Mutations in an antibody Fv directed at a YtkA-like domain

A methionine on a short helix marked the binding site on the YtkA-like domain-containing protein of Rhizocola hellebori. An arginine lay on the same helix, with a hydrophobic loop and strands carrying acidic residues nearby. All structures and changes in binding were predicted by computation, and none was confirmed by measurement.

Target sequence: MTRRLPVPLLLAGLMMLTACQAPPPVSLDEKTASYSVSLQLDGATLGQRTATIELSGPEPSQVVLSPAMRQMGMTGPEALATKVDEGRYEARGEFFSMLGGWEIAVRIDGPSGQEVATFDVEVVP

Starting Fv: VH: QVQLQQSGAELVRPGTSVKVSCKASGYDITYHAIEWIKQRPGQGLEWIGVINPYDDIINYNEKFRVKATLTADKSSSTAYMQLSSLTSDDSAVYFCARGNLKYWGQGTLVTVSA VL: DIVMTQAAPSVPVTPGESVSISCRSSKSLLEYEVNNRLFWFLQRPGQSPQVLIYRASTRASGVPDRFSGSGSGTAFTLRISRVEAEDVGVYYCMQDLELPLTFGSGTRLEIK

In silico complex, binder last:
Amino acid sequence: MTRRLPVPLLLAGLMMLTACQAPPPVSLDEKTASYSVSLQLDGATLGQRTATIELSGPEPSQVVLSPAMRQMGMTGPEALATKVDEGRYEARGEFFSMLGGWEIAVRIDGPSGQEVATFDVEVVP
Amino acid sequence: QVQLQQSGAELVRPGTSVKVSCKASGYDITYHAIEWIKQRPGQGLEWIGVINPYDDIINYNEKFRVKATLTADKSSSTAYMQLSSLTSDDSAVYFCARGNLKYWGQGTLVTVSA
Amino acid sequence: DIVMTQAAPSVPVTPGESVSISCRSSKSLLEYEVNNRLFWFLQRPGQSPQVLIYRASTRASGVPDRFSGSGSGTAFTLRISRVEAEDVGVYYCMQDLELPLTFGSGTRLEIK
């Protein structure tokens, strides 16, 4: 869980700029047996989102994001992450369909089998 | 910090109804679902159901679908559980919780007595 | 519904020693071949339940490393090393693979 909710600068603090500001990005870190996994979302909000996954570990053959809201018995669409640089993957999707606590399972198919990093994400307006 | 404060103990007669409240503070209640759990004296835990206060979507444990009614009031940051047609089997401590059971209220004792 | 079974209703322990508490599920709790949907809770006398372990083996924030979870599929173990007096209470397993969420019957930890 991250406290990445930056206070807008007063220079950009004209009410119009604050009202139009994009939601703050969310950055979370987890580990698996073979990987250090960093997940960054361009916002923990409804709508089309971009997730960036940075891996420190052996080259995987596939990385998939599987969002779920366990307490409601709901899942979001799975997204295949595309390699964009060494150890960096991106996925786009409408991961969240309601506000509240979600999990994102980052499933990593590595040389030693599948490993999963699970991130708890609080989705806000 | 995050706190779920439940209403006080209830002593009620069979055949009546009772409404237990769960007031959320330290966060916006619409950001998390509220779950309800029953614990009979000296016994284990039973999940009753969950309500999402943002859109009032509810999932009940089928065992409790007729017994319990879950509601939420966004303006007062309070979730409610009403238990109907009370019997002695309904005598229990009832908890509200959120965050996939990470934060719990203190519990509300309901005693059904003739 | 998934049935969660804790065969031992109580387990005695001497302070400073280790204890294991077992839980079985009627259905495999594996998701994605490695992700076991199993929780452990502690309910101390007069208190609300407190989560100790998520996803079979992940300790909740603030939980000492003397608590560890293991197991996979249908059989799980909570191990408590160097038991302290404050560990007394009832331990519950729970699954969140499917609704309704279901709990084991609980195992009471008792100091000898």

Numbering is sequential along each chain. Binder residues are prefixed VH or VL, and unprefixed residues belong to the target. In the starting model, VH surrounded the helix methionine, M72, and reached loop residues M98, L99 and G100. VL faced R70 and the strands, including E103 and D120. Each trial was compared with the template, the best design up to that point.

Trial 1 combined VH N100D and VL L97I, and predicted affinity showed no real departure from the template. These CDR3 residues had only grazed the helix, VH N100 at R70 and Q71 and VL L97 at R70. Neither replacement made a steady contact, so there was probably little to lose.

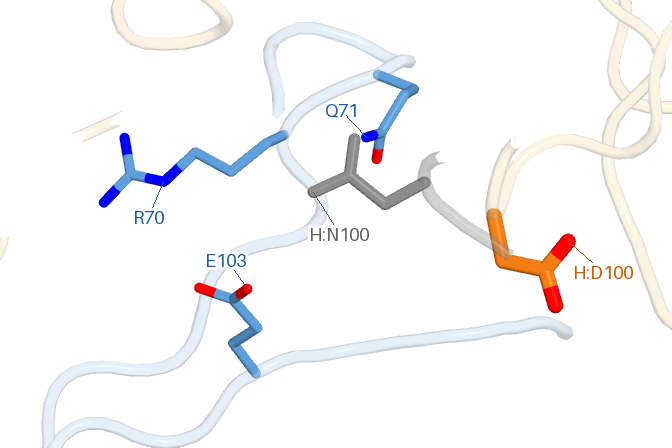
VH N100D with R70, Q71 and E103; in the close-ups, the old side chain is gray, the new one orange and target residues blue. Here and below, any dashes link polar atoms that lie close in one sampled model; the text counts only contacts that most of the models share.

For the VH Y54V and VL R37D variant of trial 2, predicted affinity declined sharply, and the complex could not be modelled reliably. VH Y54 in CDR-H2 had rested against L99, while VL R37 in CDR-L1 had lain against R70 and formed a salt bridge with E103. Valine has less reach than tyrosine, and aspartate might repel E103, but both explanations remained conjecture.

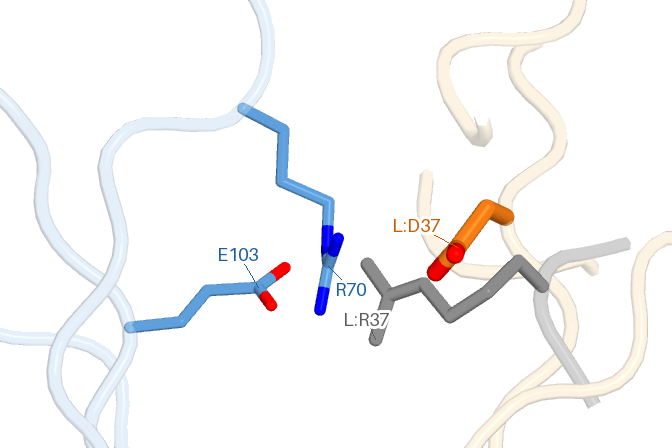
VL R37D with R70 and E103.

Introducing VH D55N and VH N59D in trial 3 left predicted binding about steady. VH position 55 brushed M98 with either side chain. VH N59 had hydrogen-bonded to the M72 backbone, whereas the aspartate, which lacks the amide donor, made only marginal contact. A new hydrogen bond from VL N35 to T118 may have offset that loss.

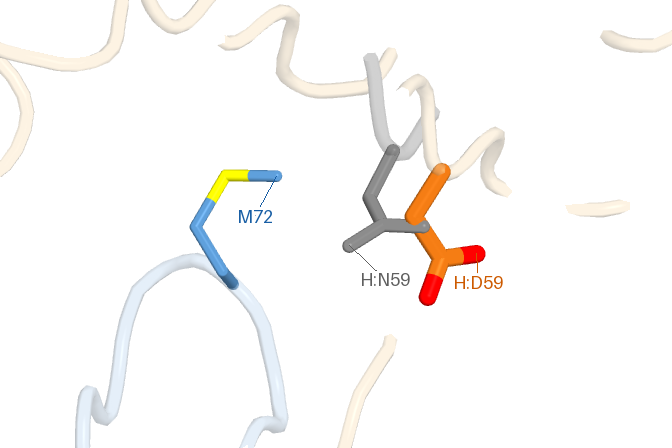
VH N59D with M72.

When VH N52Q was introduced in trial 4, the complex was predicted to be tighter. The CDR-H2 asparagine had sat against M72 and M98. Glutamine, one methylene longer, gave up M72, kept M98 and hydrogen-bonded to the L99 backbone. VL D96 also came into contact with R70. The gain belonged to this single mutation and plausibly arose from an amide long enough to reach the loop backbone. The variant became the template.

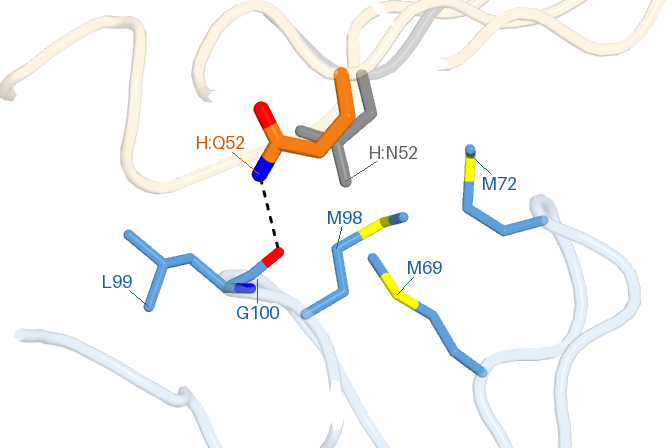
VH N52Q with M69, M72, M98, L99 and G100.

Bearing VL N35M and VL R37P, the binder of trial 5 was predicted to bind more strongly. In CDR-L1, VL N35 had scarcely reached T118, whereas methionine lay against both T118 and E103. Proline kept the contact with R70 and removed a positive charge beside it, at the cost of the E103 salt bridge. Elsewhere, VH V50 lost contact with Q71, and VL D96 no longer sat near the like charge of E103. Better packing and less repulsion may have outweighed the losses, although neither mutation was tested alone. Both entered the template.

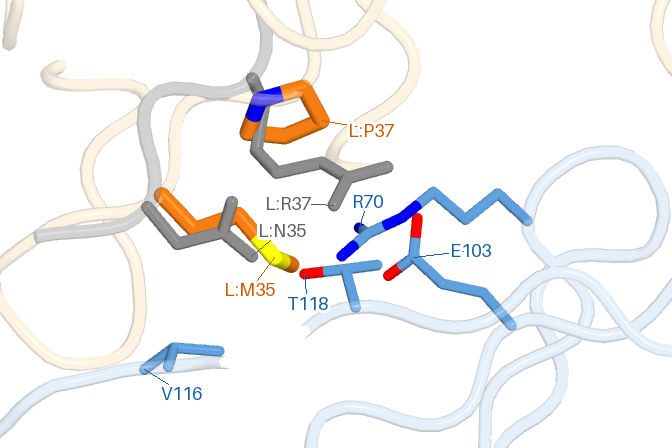
VL R37P and VL N35M with R70, E103, V116 and T118.

Trial 6 paired VH E35W with VH N100Y, and predicted affinity fell far below that of the template, with no dependable model of the complex. VH E35 in CDR-H1 had lain against Q71, which VH N100 touched lightly. Two large rings may have crowded this part of the helix, but that remained uncertain.

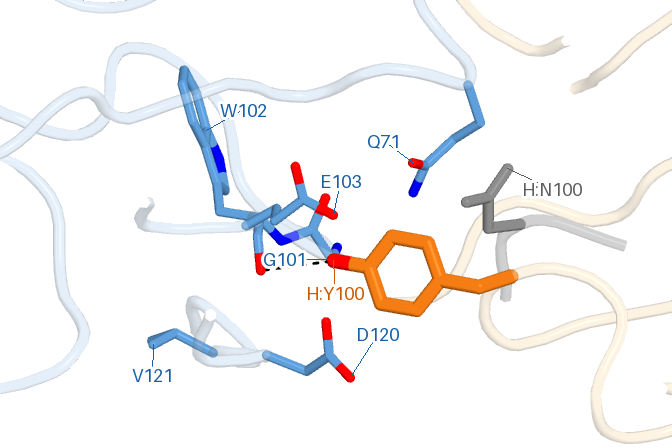
VH N100Y with Q71, G101, W102, E103, D120 and V121.

For the VH Q52F and VH N100H variant of trial 7, computed affinity dropped steeply. Phenylalanine contacted M72, M98 and L99 but could not keep the hydrogen bond to the L99 backbone, and histidine settled against Q71. VH Y31 traded V124 for L99, and VL L99 lost contact with M72. Added ring contacts apparently did not repay these losses, though the roles of the two mutations could not be separated.

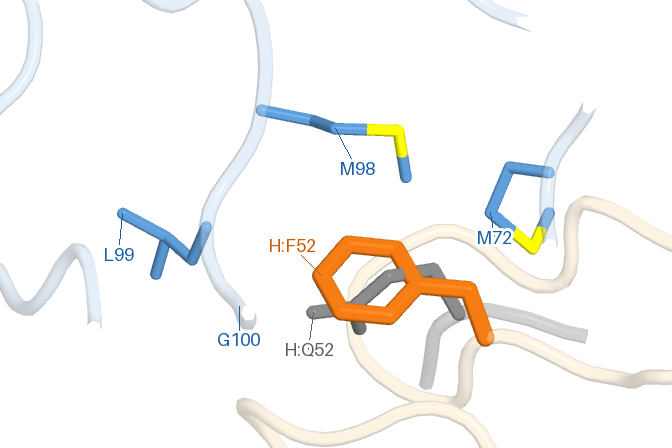
VH Q52F with M72, M98, L99 and G100.

Introducing VH I57N and VL L99Y in trial 8 gave much looser predicted binding. VH I57 in CDR-H2 had covered M72 and M98, and VL L99 in CDR-L3 had covered M72 and G73. The asparagine made no lasting contact, and the tyrosine met R3 in a shifted binding pose. VH Y31 lost its backbone hydrogen bond to G100 and its contacts with V124 and P125, moving to M98 and L99, while VH H32 hydrogen-bonded to Q71. The aliphatic side chains around M72 may therefore have helped to position the Fv.

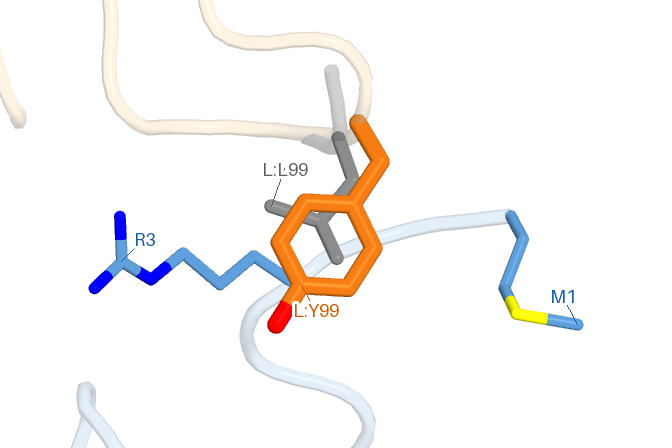
VL L99Y with M1 and R3, with the old binder superimposed on the new pose.

When VH H32N and VH I57D were introduced in trial 9, the complex was predicted to be far weaker, and its geometry was uncertain. VH H32 in CDR-H1 had hydrogen-bonded to E122. The shorter asparagine might have missed that partner, and aspartate would be a poor match for the two methionines that VH I57 had covered.

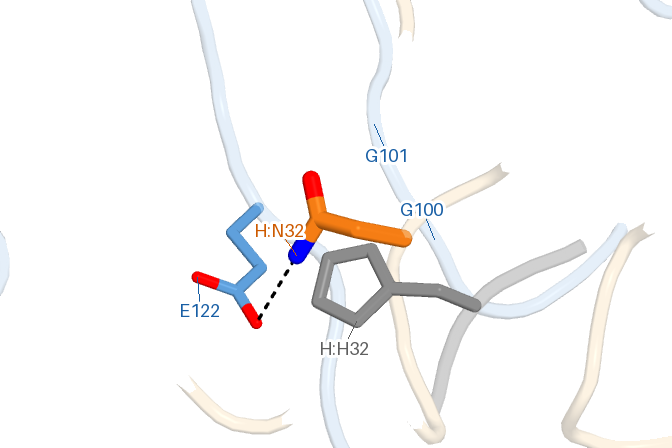
VH H32N with G100, G101 and E122.

Bearing VL R55K and VL D96Q, the binder of trial 10 was predicted to bind much less strongly. VL R55 in CDR-L2 had formed salt bridges with E103 and D120 and rested on T118. Lysine kept E103 and hydrogen-bonded to T118 but lost D120, probably because its amine cannot span both acids as a guanidinium group can. VL Q96 stayed against R70 without the complementary charge of aspartate, which may also have mattered. VH Q52 gained contact with M72.

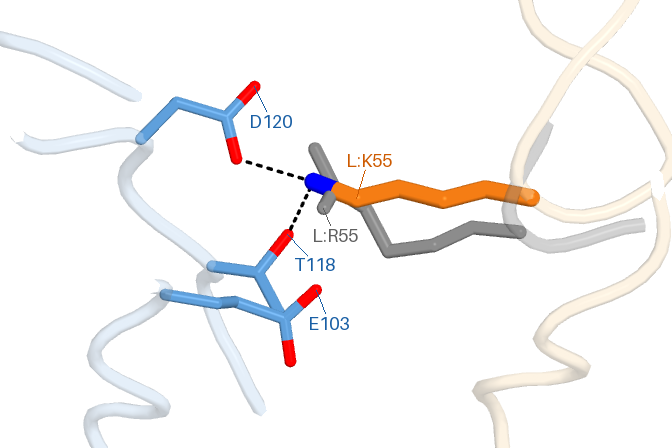
VL R55K with E103, T118 and D120.

Trial 11 combined VH T30M and VH I57L, and predicted affinity declined from the template. VH position 30 only skimmed L99 before and after. Leucine at VH 57 retained M98 but lost M72, suggesting that side-chain shape mattered there as well as hydrophobicity.

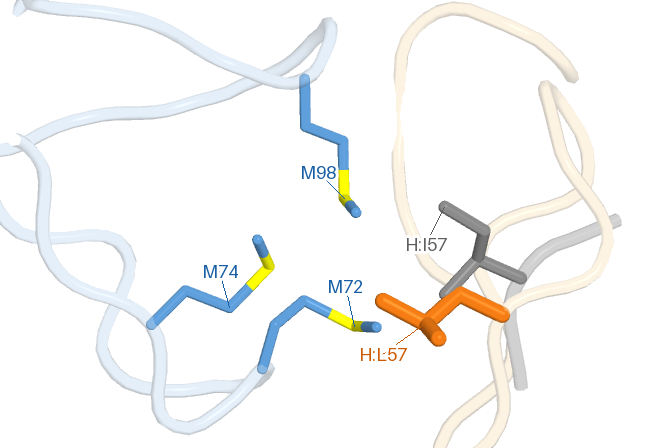
VH I57L with M72, M74 and M98.

For the VH Y31F and VH N59F variant of trial 12, modelled affinity decreased. In CDR-H1, VH F31 kept the G100 backbone hydrogen bond and the P125 contact but exchanged V124 for L99. VH F59 lay against M72 instead of hydrogen-bonding to its backbone. Because that bond had been lost without clear cost in trial 3, the added bulk or the loss of V124 may have contributed.

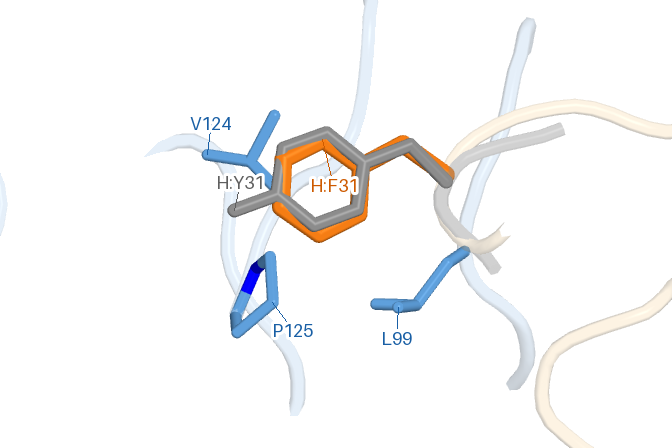
VH Y31F with L99, V124 and P125.

Introducing VH Q52L and VH Y54V in trial 13 loosened predicted binding greatly. Leucine contacted M72 and M98 without the hydrogen bond to L99, and valine no longer reached the target consistently. As in trial 7, VH Y31 moved from V124 to L99 and VL L99 left M72, while VL R55 gained a hydrogen bond to T118. The decline probably reflected a weakened hold on both the backbone and the side chain of L99.

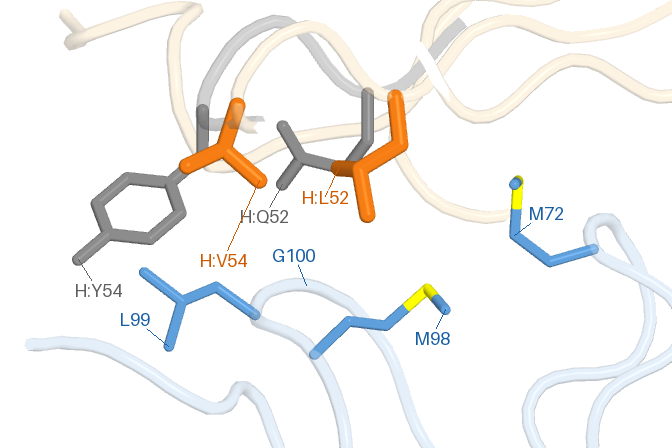
VH Q52L and VH Y54V with M72, M98, L99 and G100.

When VH Y31W and VH D55E were introduced in trial 14, the complex was predicted to be tighter. Tryptophan preserved the contacts of tyrosine with G100, V124 and P125, and VH position 55 lost its faint contact with M98. Elsewhere, VH Q52 gained M72 and VL M35 gained V116. The broader ring may have covered V124 and P125 more fully, but the contacts did not single out a cause. Both mutations were retained.

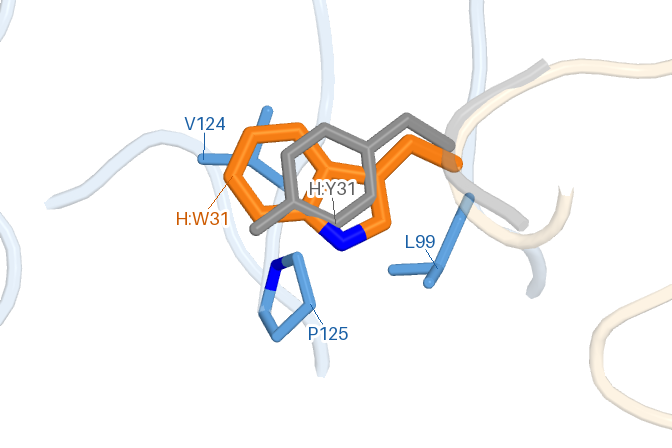
VH Y31W with L99, V124 and P125.

This variant was the best overall, carrying VH Y31W, N52Q and D55E with VL N35M and R37P. It was predicted to bind far better than the starting Fv, and its interface was modelled with confidence.

Final Fv: VH: QVQLQQSGAELVRPGTSVKVSCKASGYDITWHAIEWIKQRPGQGLEWIGVIQPYEDIINYNEKFRVKATLTADKSSSTAYMQLSSLTSDDSAVYFCARGNLKYWGQGTLVTVSA VL: DIVMTQAAPSVPVTPGESVSISCRSSKSLLEYEVMNPLFWFLQRPGQSPQVLIYRASTRASGVPDRFSGSGSGTAFTLRISRVEAEDVGVYYCMQDLELPLTFGSGTRLEIK

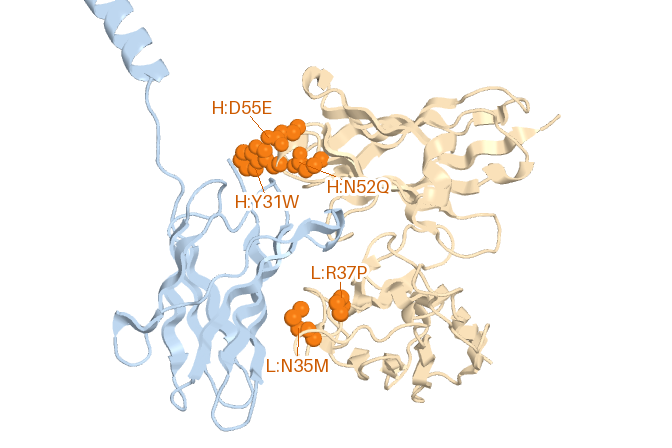
The whole final complex, with the target in pale blue, the binder in pale orange and side chains that differ from the start as orange spheres.

The predictions favored isoleucine at VH 57 and leucine at VL 99 around M72, glutamine at VH 52 to bond with the L99 backbone, and tyrosine at VH 54 against the L99 side chain. They also favored tryptophan at VH 31 over V124 and P125, with its backbone bonded to G100. On the strands, the preferred design placed arginine at VL 55 between E103 and D120 and methionine at VL 35 against V116. Around R70, it had acidic residues at VL 31 and VL 96 and an uncharged proline at VL 37.

The predictions disfavored polar residues or leucine at VH 57, nonpolar residues at VH 52, valine at VH 54, lysine at VL 55 and aromatic rings crowded against Q71 or M72. Only the benefit of VH N52Q was isolated, so the other preferences were inferred from paired mutations and modelled contacts.